Student: The target is the bacterial ribonuclease VapC: MAVLIDTSILIAYERGQLDIATHVVGREAEGFSLSVISASELLHGVQRAADAAIQARRLAFVEAILARFPVLEIDLEVTRTHAILWSNLAQRGEMIGVHDSWIAATCIAHGLTLVTANIREFDRVPGLQLENWSRP

The starting binder is a nanobody: EVQLVESGGGLVQPGGSLRLSCTASGMFSSINVGGWYRQAPGNQRELAATITSKGVALYADSVKGRFTISRDKNTVYLQMNSLKPEDTAVYYCHLRIAPGPTLSEPYWGQGTQVTVSS

Here is the predicted structure of the unmutated complex.
């Protein structure tokens, strides 16, 4: 099943806390993608770097990630899905963060499984399939 | 090469029911997401209902409680009950279909007229 990789997983990978390769081996035919929201978060991380050496290292990592994976944009299809999802979550009093809501809407609109470290927040989203990469 | 065949539209009196069907044919692995959009003359297209890969339905507030989206392997259905004149629109099937275990691609039906008039 096609997968969308959340920012939290990419940050863990950068820090050596997670090995993405162990989860992709044997699944190369499956689609692995990023949200434009995750791309934005990573690029913001580059801009916030405290010194030039850290900034250069983060930029190199981020650009390699952006070159490696398709980045899914927020088009009208995702936007219309988000409006319905947001209204549903609000009616249940189960709101999630704004950025996470757009990532969830992208997954729902495209029929993707989400890989994230933030399981508790995304468990609130009806019909969102989550994949756990903390175990083989 | 994937083709969508829509059916079930037509003319109905207020309070009536219609059932739309959208069947995918050709070479593909799965229908990842099913959806029905609608567009009344002079209006923007709106998403009426969508059904996720887990079979969970989401509905626009304007149709919630009256419309039911469902799916089987190759077909997505929209049961429309308690129809109102404001439901008059062209209804477009929108499916995301994967040719294999890869990312899905969007496919649109040609549209099916639903007319609700007294």
């Amino acid at each position: 099943m096609a997968v969308l990789i959340d920012t939290s997983i990419l940050i863990a990978y950068e820090r050596g806390q997670l090995d993405i390769a162990t989860h992709v081996v044997g699944r190369e035919a499956e689609g692995f993608s990023l949200s434009v929201i995750s791309a934005s978060e990573l690029l913001h991380g580059v801009q916030r770097a405290a010194d030039a050496a850290i900034q250069a290292r983060r930029l190199a990592f981020v650009e390699a990630i952006l070159a490696r994976f398709p980045v899914l944009e927020i088009d009208l299809e995702v936007t219309r899905t988000h409006a319905i999802l947001w209204s549903n979550l609000a009616q249940r009093g189960e709101m999630i963060g704004v950025h996470d809501s757009w990532i969830a809407a992208t997954c729902i609109a495209h029929g993707l499984t989400l890989v994230t470290a933030n399981i508790r927040e995304f468990d609130r989203v009806p019909g969102l399939q989550l994949e756990n990469w903390s175990r083989p | 090469e994937v083709q969508l065949v829509e059916s079930g539209g037509g003319l109905v009196q207020p309070g009536g029911s219609l059932r739309l069907s959208c069947t995918a044919s050709g070479m593909f692995s799965s229908i990842n997401v099913g959806g029905w959009y609608r567009q009344a003359p002079g209006n923007q297209r709106e998403l009426a209902a969508t059904i996720t890969s887990k079979g969970v339905a989401l509905y626009a507030d304007s149709v919630k409680g009256r419309f039911t989206i469902s799916r089987d392997k190759n077909t997505v259905y929209l049961q429309m009950n308690s129809l109102k004149p404001e439901d008059t629109a062209v209804y477009y099937c929108h499916l995301r279909i994967a040719p294999g275990p890869t990312l899905s691609e969007p496919y649109w039906g040609q549209g099916t007229q639903v007319t609700v008039s007294s």

With each chain numbered sequentially, how do the two fit together?

Tutor: All structures and outcomes here come from computation, not from experiment. In the binder's CDR3, R96 forms a salt bridge with target E77 and a hydrogen bond with target H110, while H94 rests against that same glutamate. In CDR2, K54, V56 and L58 cover target I108, P126, G127 and Q129. Framework residues R45, L47 and K64 meet the target helix carrying R80, I84 and Q91.

Student: What happens in the first round, with P101I, T102D and S104A in CDR3?

Tutor: Predicted binding is greatly reduced. Originally, binder P101 lies against target A29 and E30, T102 grazes the surface, and S104 hydrogen-bonds to the backbone of target H110. The variant has no reliable pose. Losing the serine hydroxyl or putting an acid near target E30 might hurt, but the edits cannot be separated.

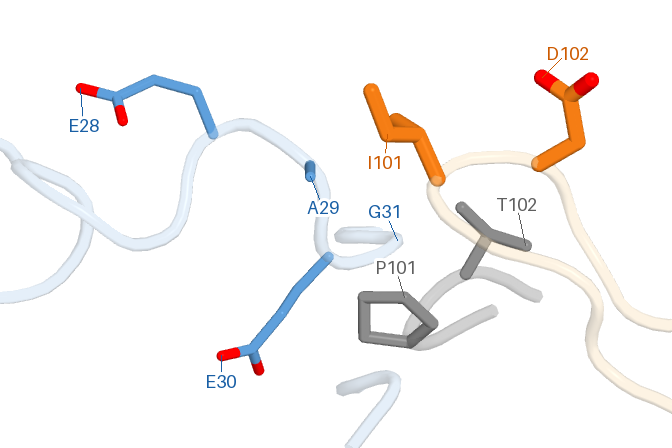
Overlay of P101I and T102D near target A29, E30 and G31, with old side chains gray, new ones orange and target residues blue. Dashes in these pictures mark polar contacts in a single prediction; some don't hold up in repeat predictions, and the text doesn't count them.

Student: What about L103D alone?

Tutor: It is strongly disfavored by the calculation. The leucine lightly touches target A2, G31, S33 and L112, whereas the aspartate variant cannot be placed confidently. A charge is probably costly beside this largely nonpolar patch.

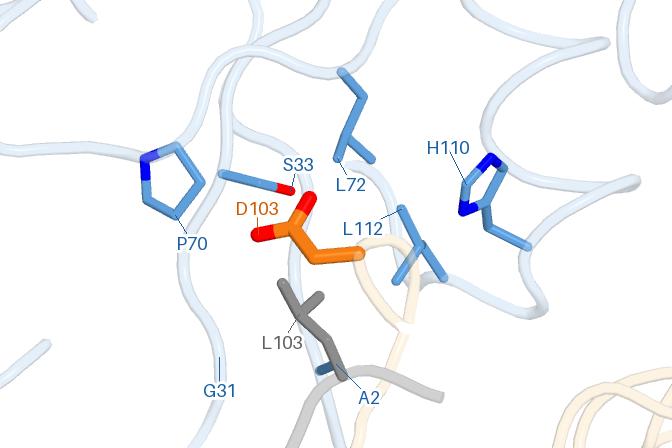
Overlay of L103D near target A2, G31, S33 and L112.

Student: And L103Y together with H94Y?

Tutor: Predicted affinity is far lower, again without a dependable pose. Tyrosine might crowd either the leucine's patch or the histidine's contact with target E77.

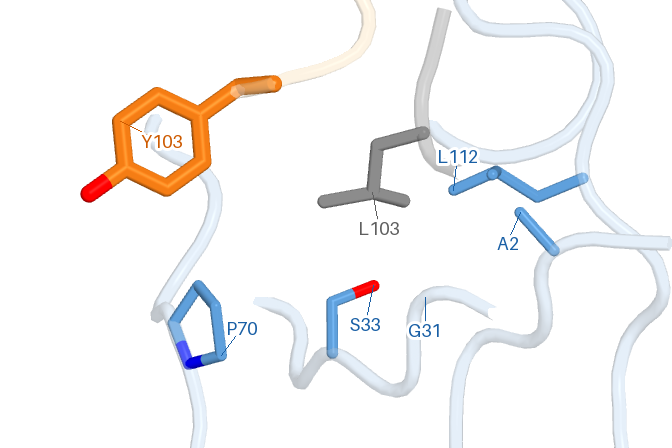
Overlay of L103Y beside target G31, S33 and P70.

Student: How do P101F and T102S fare?

Tutor: The calculation heavily disfavors them, and no clear pose emerges. Replacing the proline against target A29 and E30 with a bulky aromatic residue may disturb the loop, although the serine could also contribute.

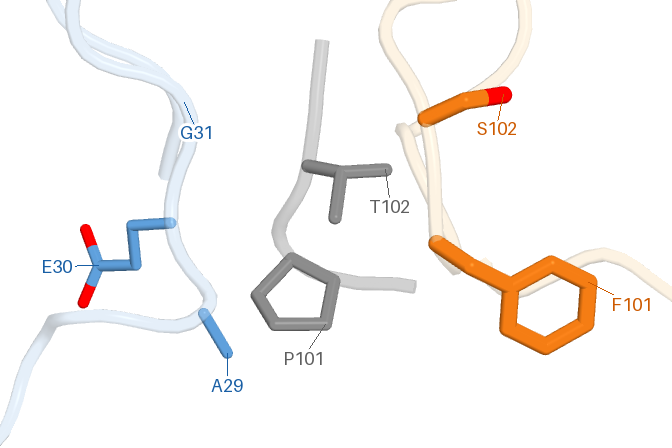
Overlay of P101F and T102S by target A29, E30 and G31.

Student: What does S104P do?

Tutor: It sharply reduces predicted binding, so the starting design remains the running best. Proline cannot donate serine's hydrogen bond to target H110, and it restricts the backbone. With no trustworthy pose, either explanation is tentative.

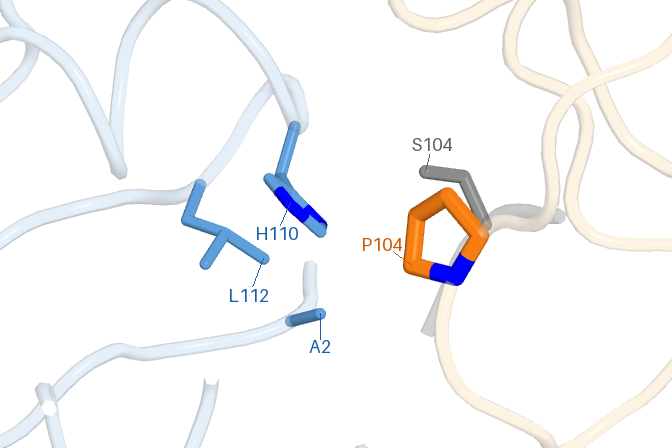
Overlay of S104P near target A2, H110 and L112.

Student: Suppose T52N and V56S in CDR2 are combined with T102G?

Tutor: Predicted affinity is much higher, and this becomes the running best. Both threonines made only glancing contact. Now binder N52 hydrogen-bonds to the backbone of target G127, and binder G102 forms a backbone-to-backbone hydrogen bond with target A29. Glycine's flexibility may permit that approach. Meanwhile, S56 gives up valine's packing on target P126 and G127, and binder K64 loses its bond to target Q91. The new bonds plausibly outweigh those losses, but no edit is isolated.

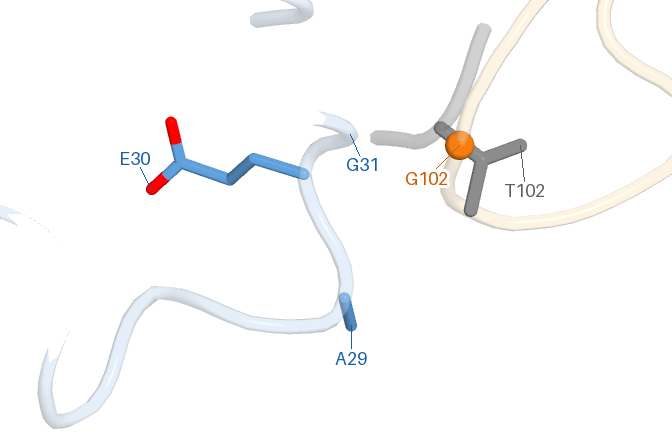
T102G beside target A29, E30 and G31.

Student: What does S104P do on this background?

Tutor: Here it is favored by the calculation and is carried forward. It trades the hydrogen bond to target H110 for packing against target L112. In CDR1, N32 and V33 also settle against target G111, with N32 bonding to its backbone, although binder L47 and R96 lose some packing. Perhaps the glycine at 102 lets the loop accommodate a rigid proline. The same edit can evidently have opposite effects in different surroundings.

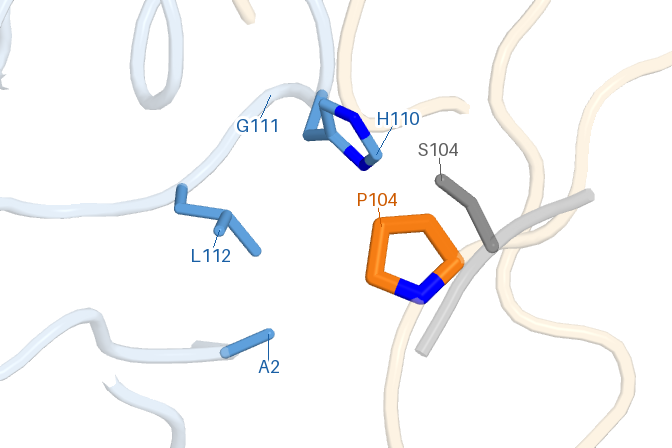
S104P with target A2, H110, G111 and L112.

Student: How about Y59R?

Tutor: Predicted affinity is much lower. Binder Y59 hydrogen-bonds to target N88 through its backbone, which arginine could also do, yet the variant has no reliable pose. The contacts do not explain this result.

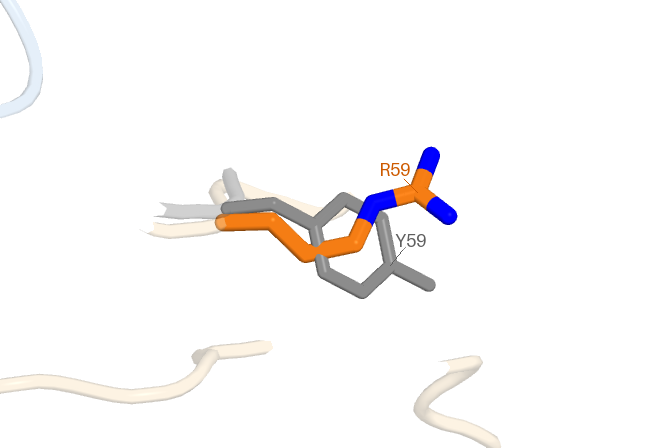
Overlay of Y59R, with no target residue close enough to draw.

Student: And Y59W with H94F and P104T?

Tutor: That combination is strongly disfavored by the calculation. Binder W59 lacks the bond to target N88. F94 still lies against target E77 but cannot hydrogen-bond to it as histidine does in the running best. T104 leaves target L112 and only brushes H110, and CDR1 loses its packing on target G111. Any of these losses could matter.

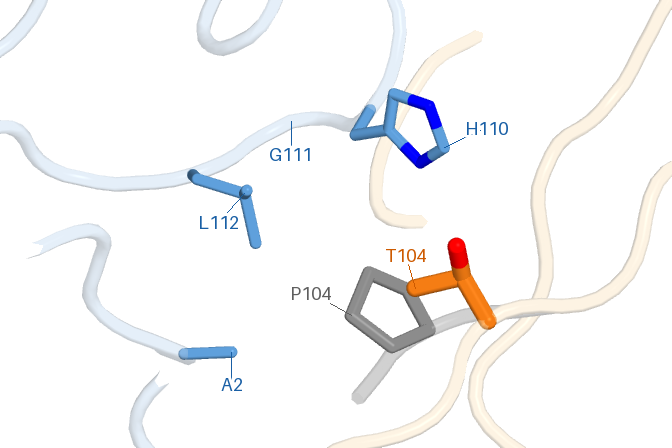
P104T near target H110, G111 and L112.

Student: What comes of S56D?

Tutor: Predicted binding is essentially unchanged, so serine stays. In the running best it hydrogen-bonds to the backbone of target G127, which aspartate merely grazes. Binder L47 regains packing on target R80, so the lost bond may be either minor or compensated.

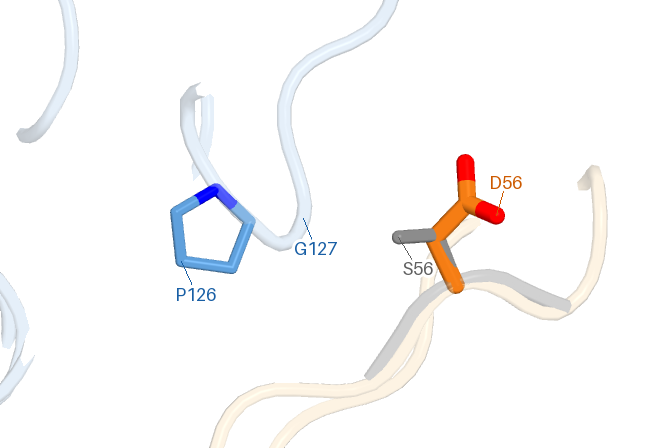
S56D beside target P126 and G127.

Student: What about P104L?

Tutor: Predicted binding is greatly reduced. Leucine rests on target G111 instead of L112, binder N32 loses its packing on that glycine, and binder L103 loses its packing on target G31 and S33. Hydrogen bonds gained elsewhere do not compensate. This suggests that proline supplies a loop shape that hydrophobicity alone cannot.

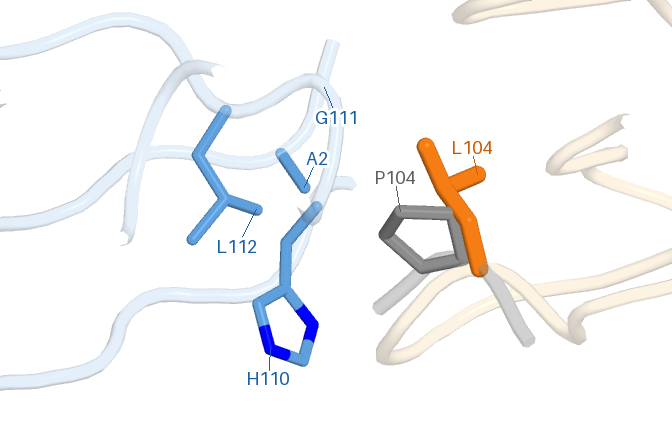
P104L among target A2, H110, G111 and L112.

Student: How do R96Y and L103A turn out?

Tutor: They give far lower predicted affinity. The salt bridge to target E77 and the bond to target H110 disappear, as does leucine's packing on target G31, S33 and P70. The binder adopts a different pose, with Y96 on target A60, F61 and A64, and A103 on target Y13, I20 and F69. One or both original residues probably anchor CDR3 at its usual site.

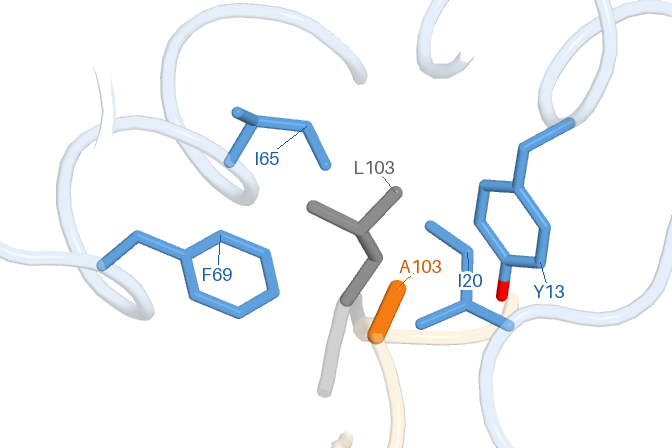
Overlay of L103A with target Y13, I20, I65 and F69.

Student: What happens with T50I and P101R?

Tutor: Predicted binding is improved, and both edits join the running best. Threonine scarcely reached target I108, whereas isoleucine packs against it, a natural hydrophobic pairing. R101 keeps the contact with target A29. Binder P104 gains packing on target A2, while binder H94 loses its hydrogen bond to target E77. The isoleucine is an appealing explanation, but the edits share the credit.

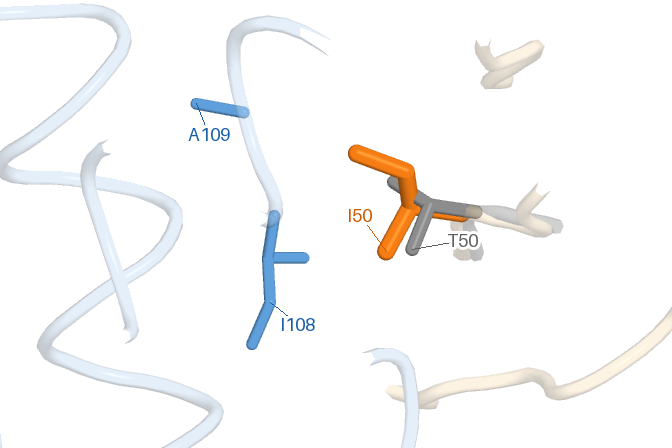
T50I next to target I108 and A109.

Student: And S56V, restoring the original residue?

Tutor: Predicted affinity is about the same, and serine is retained. Valine replaces the hydrogen bond to target G127 with packing, while binder N32, V33 and I50 lose some contact. Position 56 seems tolerant, which hints that V56S contributed little to the earlier gain.

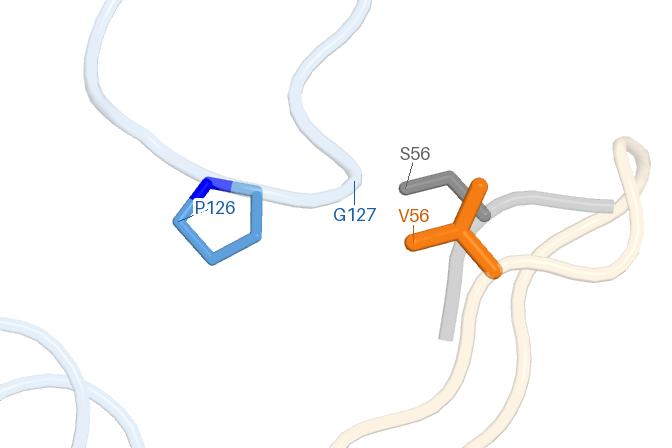
S56V by target P126 and G127.

Student: What about S53R, G102L and P104R together?

Tutor: They are disfavored by the calculation. Binder R53 keeps serine's hydrogen bond to target Q129 and adds others to target G111 and T113. However, L102 exchanges the backbone bond with target A29 for packing on A2, and R104 leaves target A2 and L112 without finding a steady partner. Binder R96 also loses its bond to target H110. The CDR3 losses seem to outweigh the added contacts.

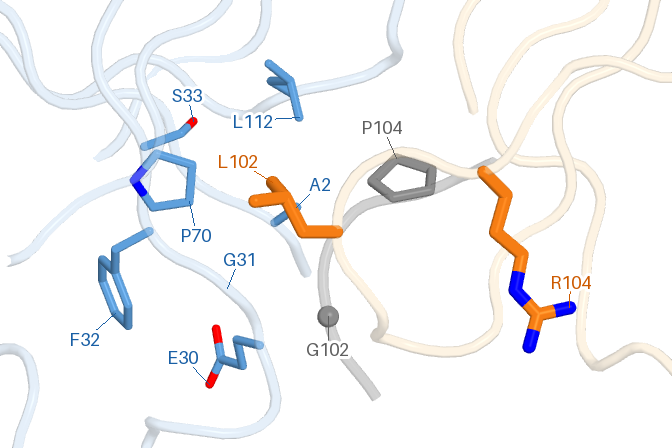
G102L and P104R near target A2, E30, G31 and L112.

Student: What does N52I do?

Tutor: It lowers predicted affinity. Asparagine bonds to the backbone of target G127 and lies against Q129. Isoleucine instead packs on target I108, while binder I50 loses that contact and binder S56 loses its hydrogen bond. The two isoleucines may compete for one patch, leaving the target's backbone without its polar partners.

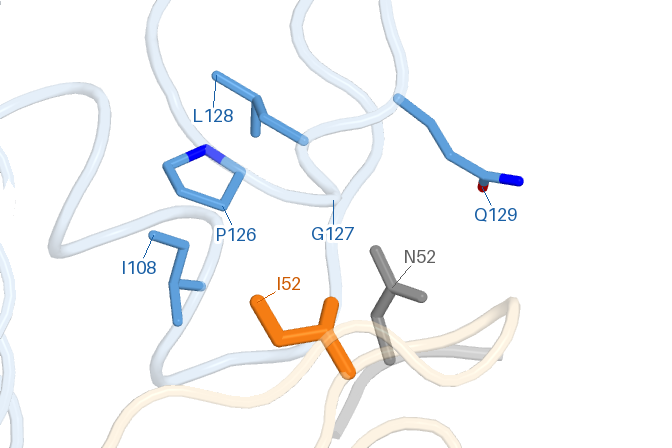
N52I with target I108, G127 and Q129.

Student: Which design is best overall?

Tutor: The one carrying T50I, T52N, V56S, P101R, T102G and S104P. Its modelled interface is confident, and its predicted affinity is much higher than the starting design's.

Its sequence is: EVQLVESGGGLVQPGGSLRLSCTASGMFSSINVGGWYRQAPGNQRELAAIINSKGSALYADSVKGRFTISRDKNTVYLQMNSLKPEDTAVYYCHLRIAPGRGLPEPYWGQGTQVTVSS

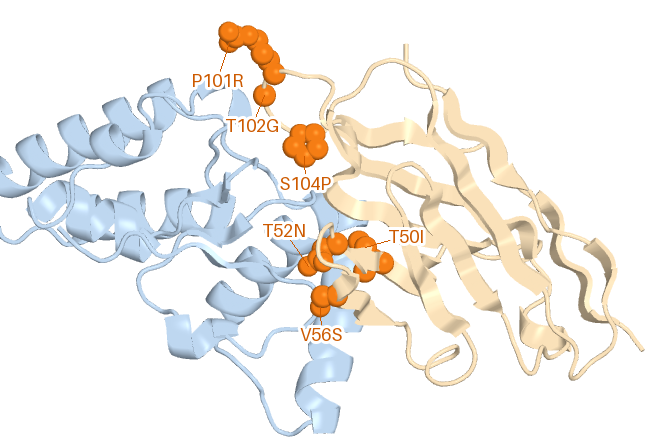
The final complex, with the target pale blue, the binder pale orange and side chains that differ from the start as orange spheres.

Student: So what does this target want from a binder?

Tutor: In CDR3, the predictions favor H94 and R96 facing target E77, with the arginine also reaching target H110. They favor glycine at 102 for backbone pairing with target A29, leucine at 103 against target G31, S33 and P70, and proline at 104 on target A2 and L112. That proline helps only after the round that introduces G102.

In CDR2, they favor a hydrophobic residue at 50 on target I108, seen only alongside R101, and asparagine at 52 bonding to target G127. Position 56 accepts serine, valine or aspartate. Binder R45, L47, L58, A60 and D61 hold the target helix from R80 to Q91, though no edit tests them.

The predictions argue against aspartate at binder position 103, leucine at 104, isoleucine at 52 and arginine at 59. Aromatic replacements at 94, 96, 101 and 103 also look unpromising, although each appears only alongside other edits.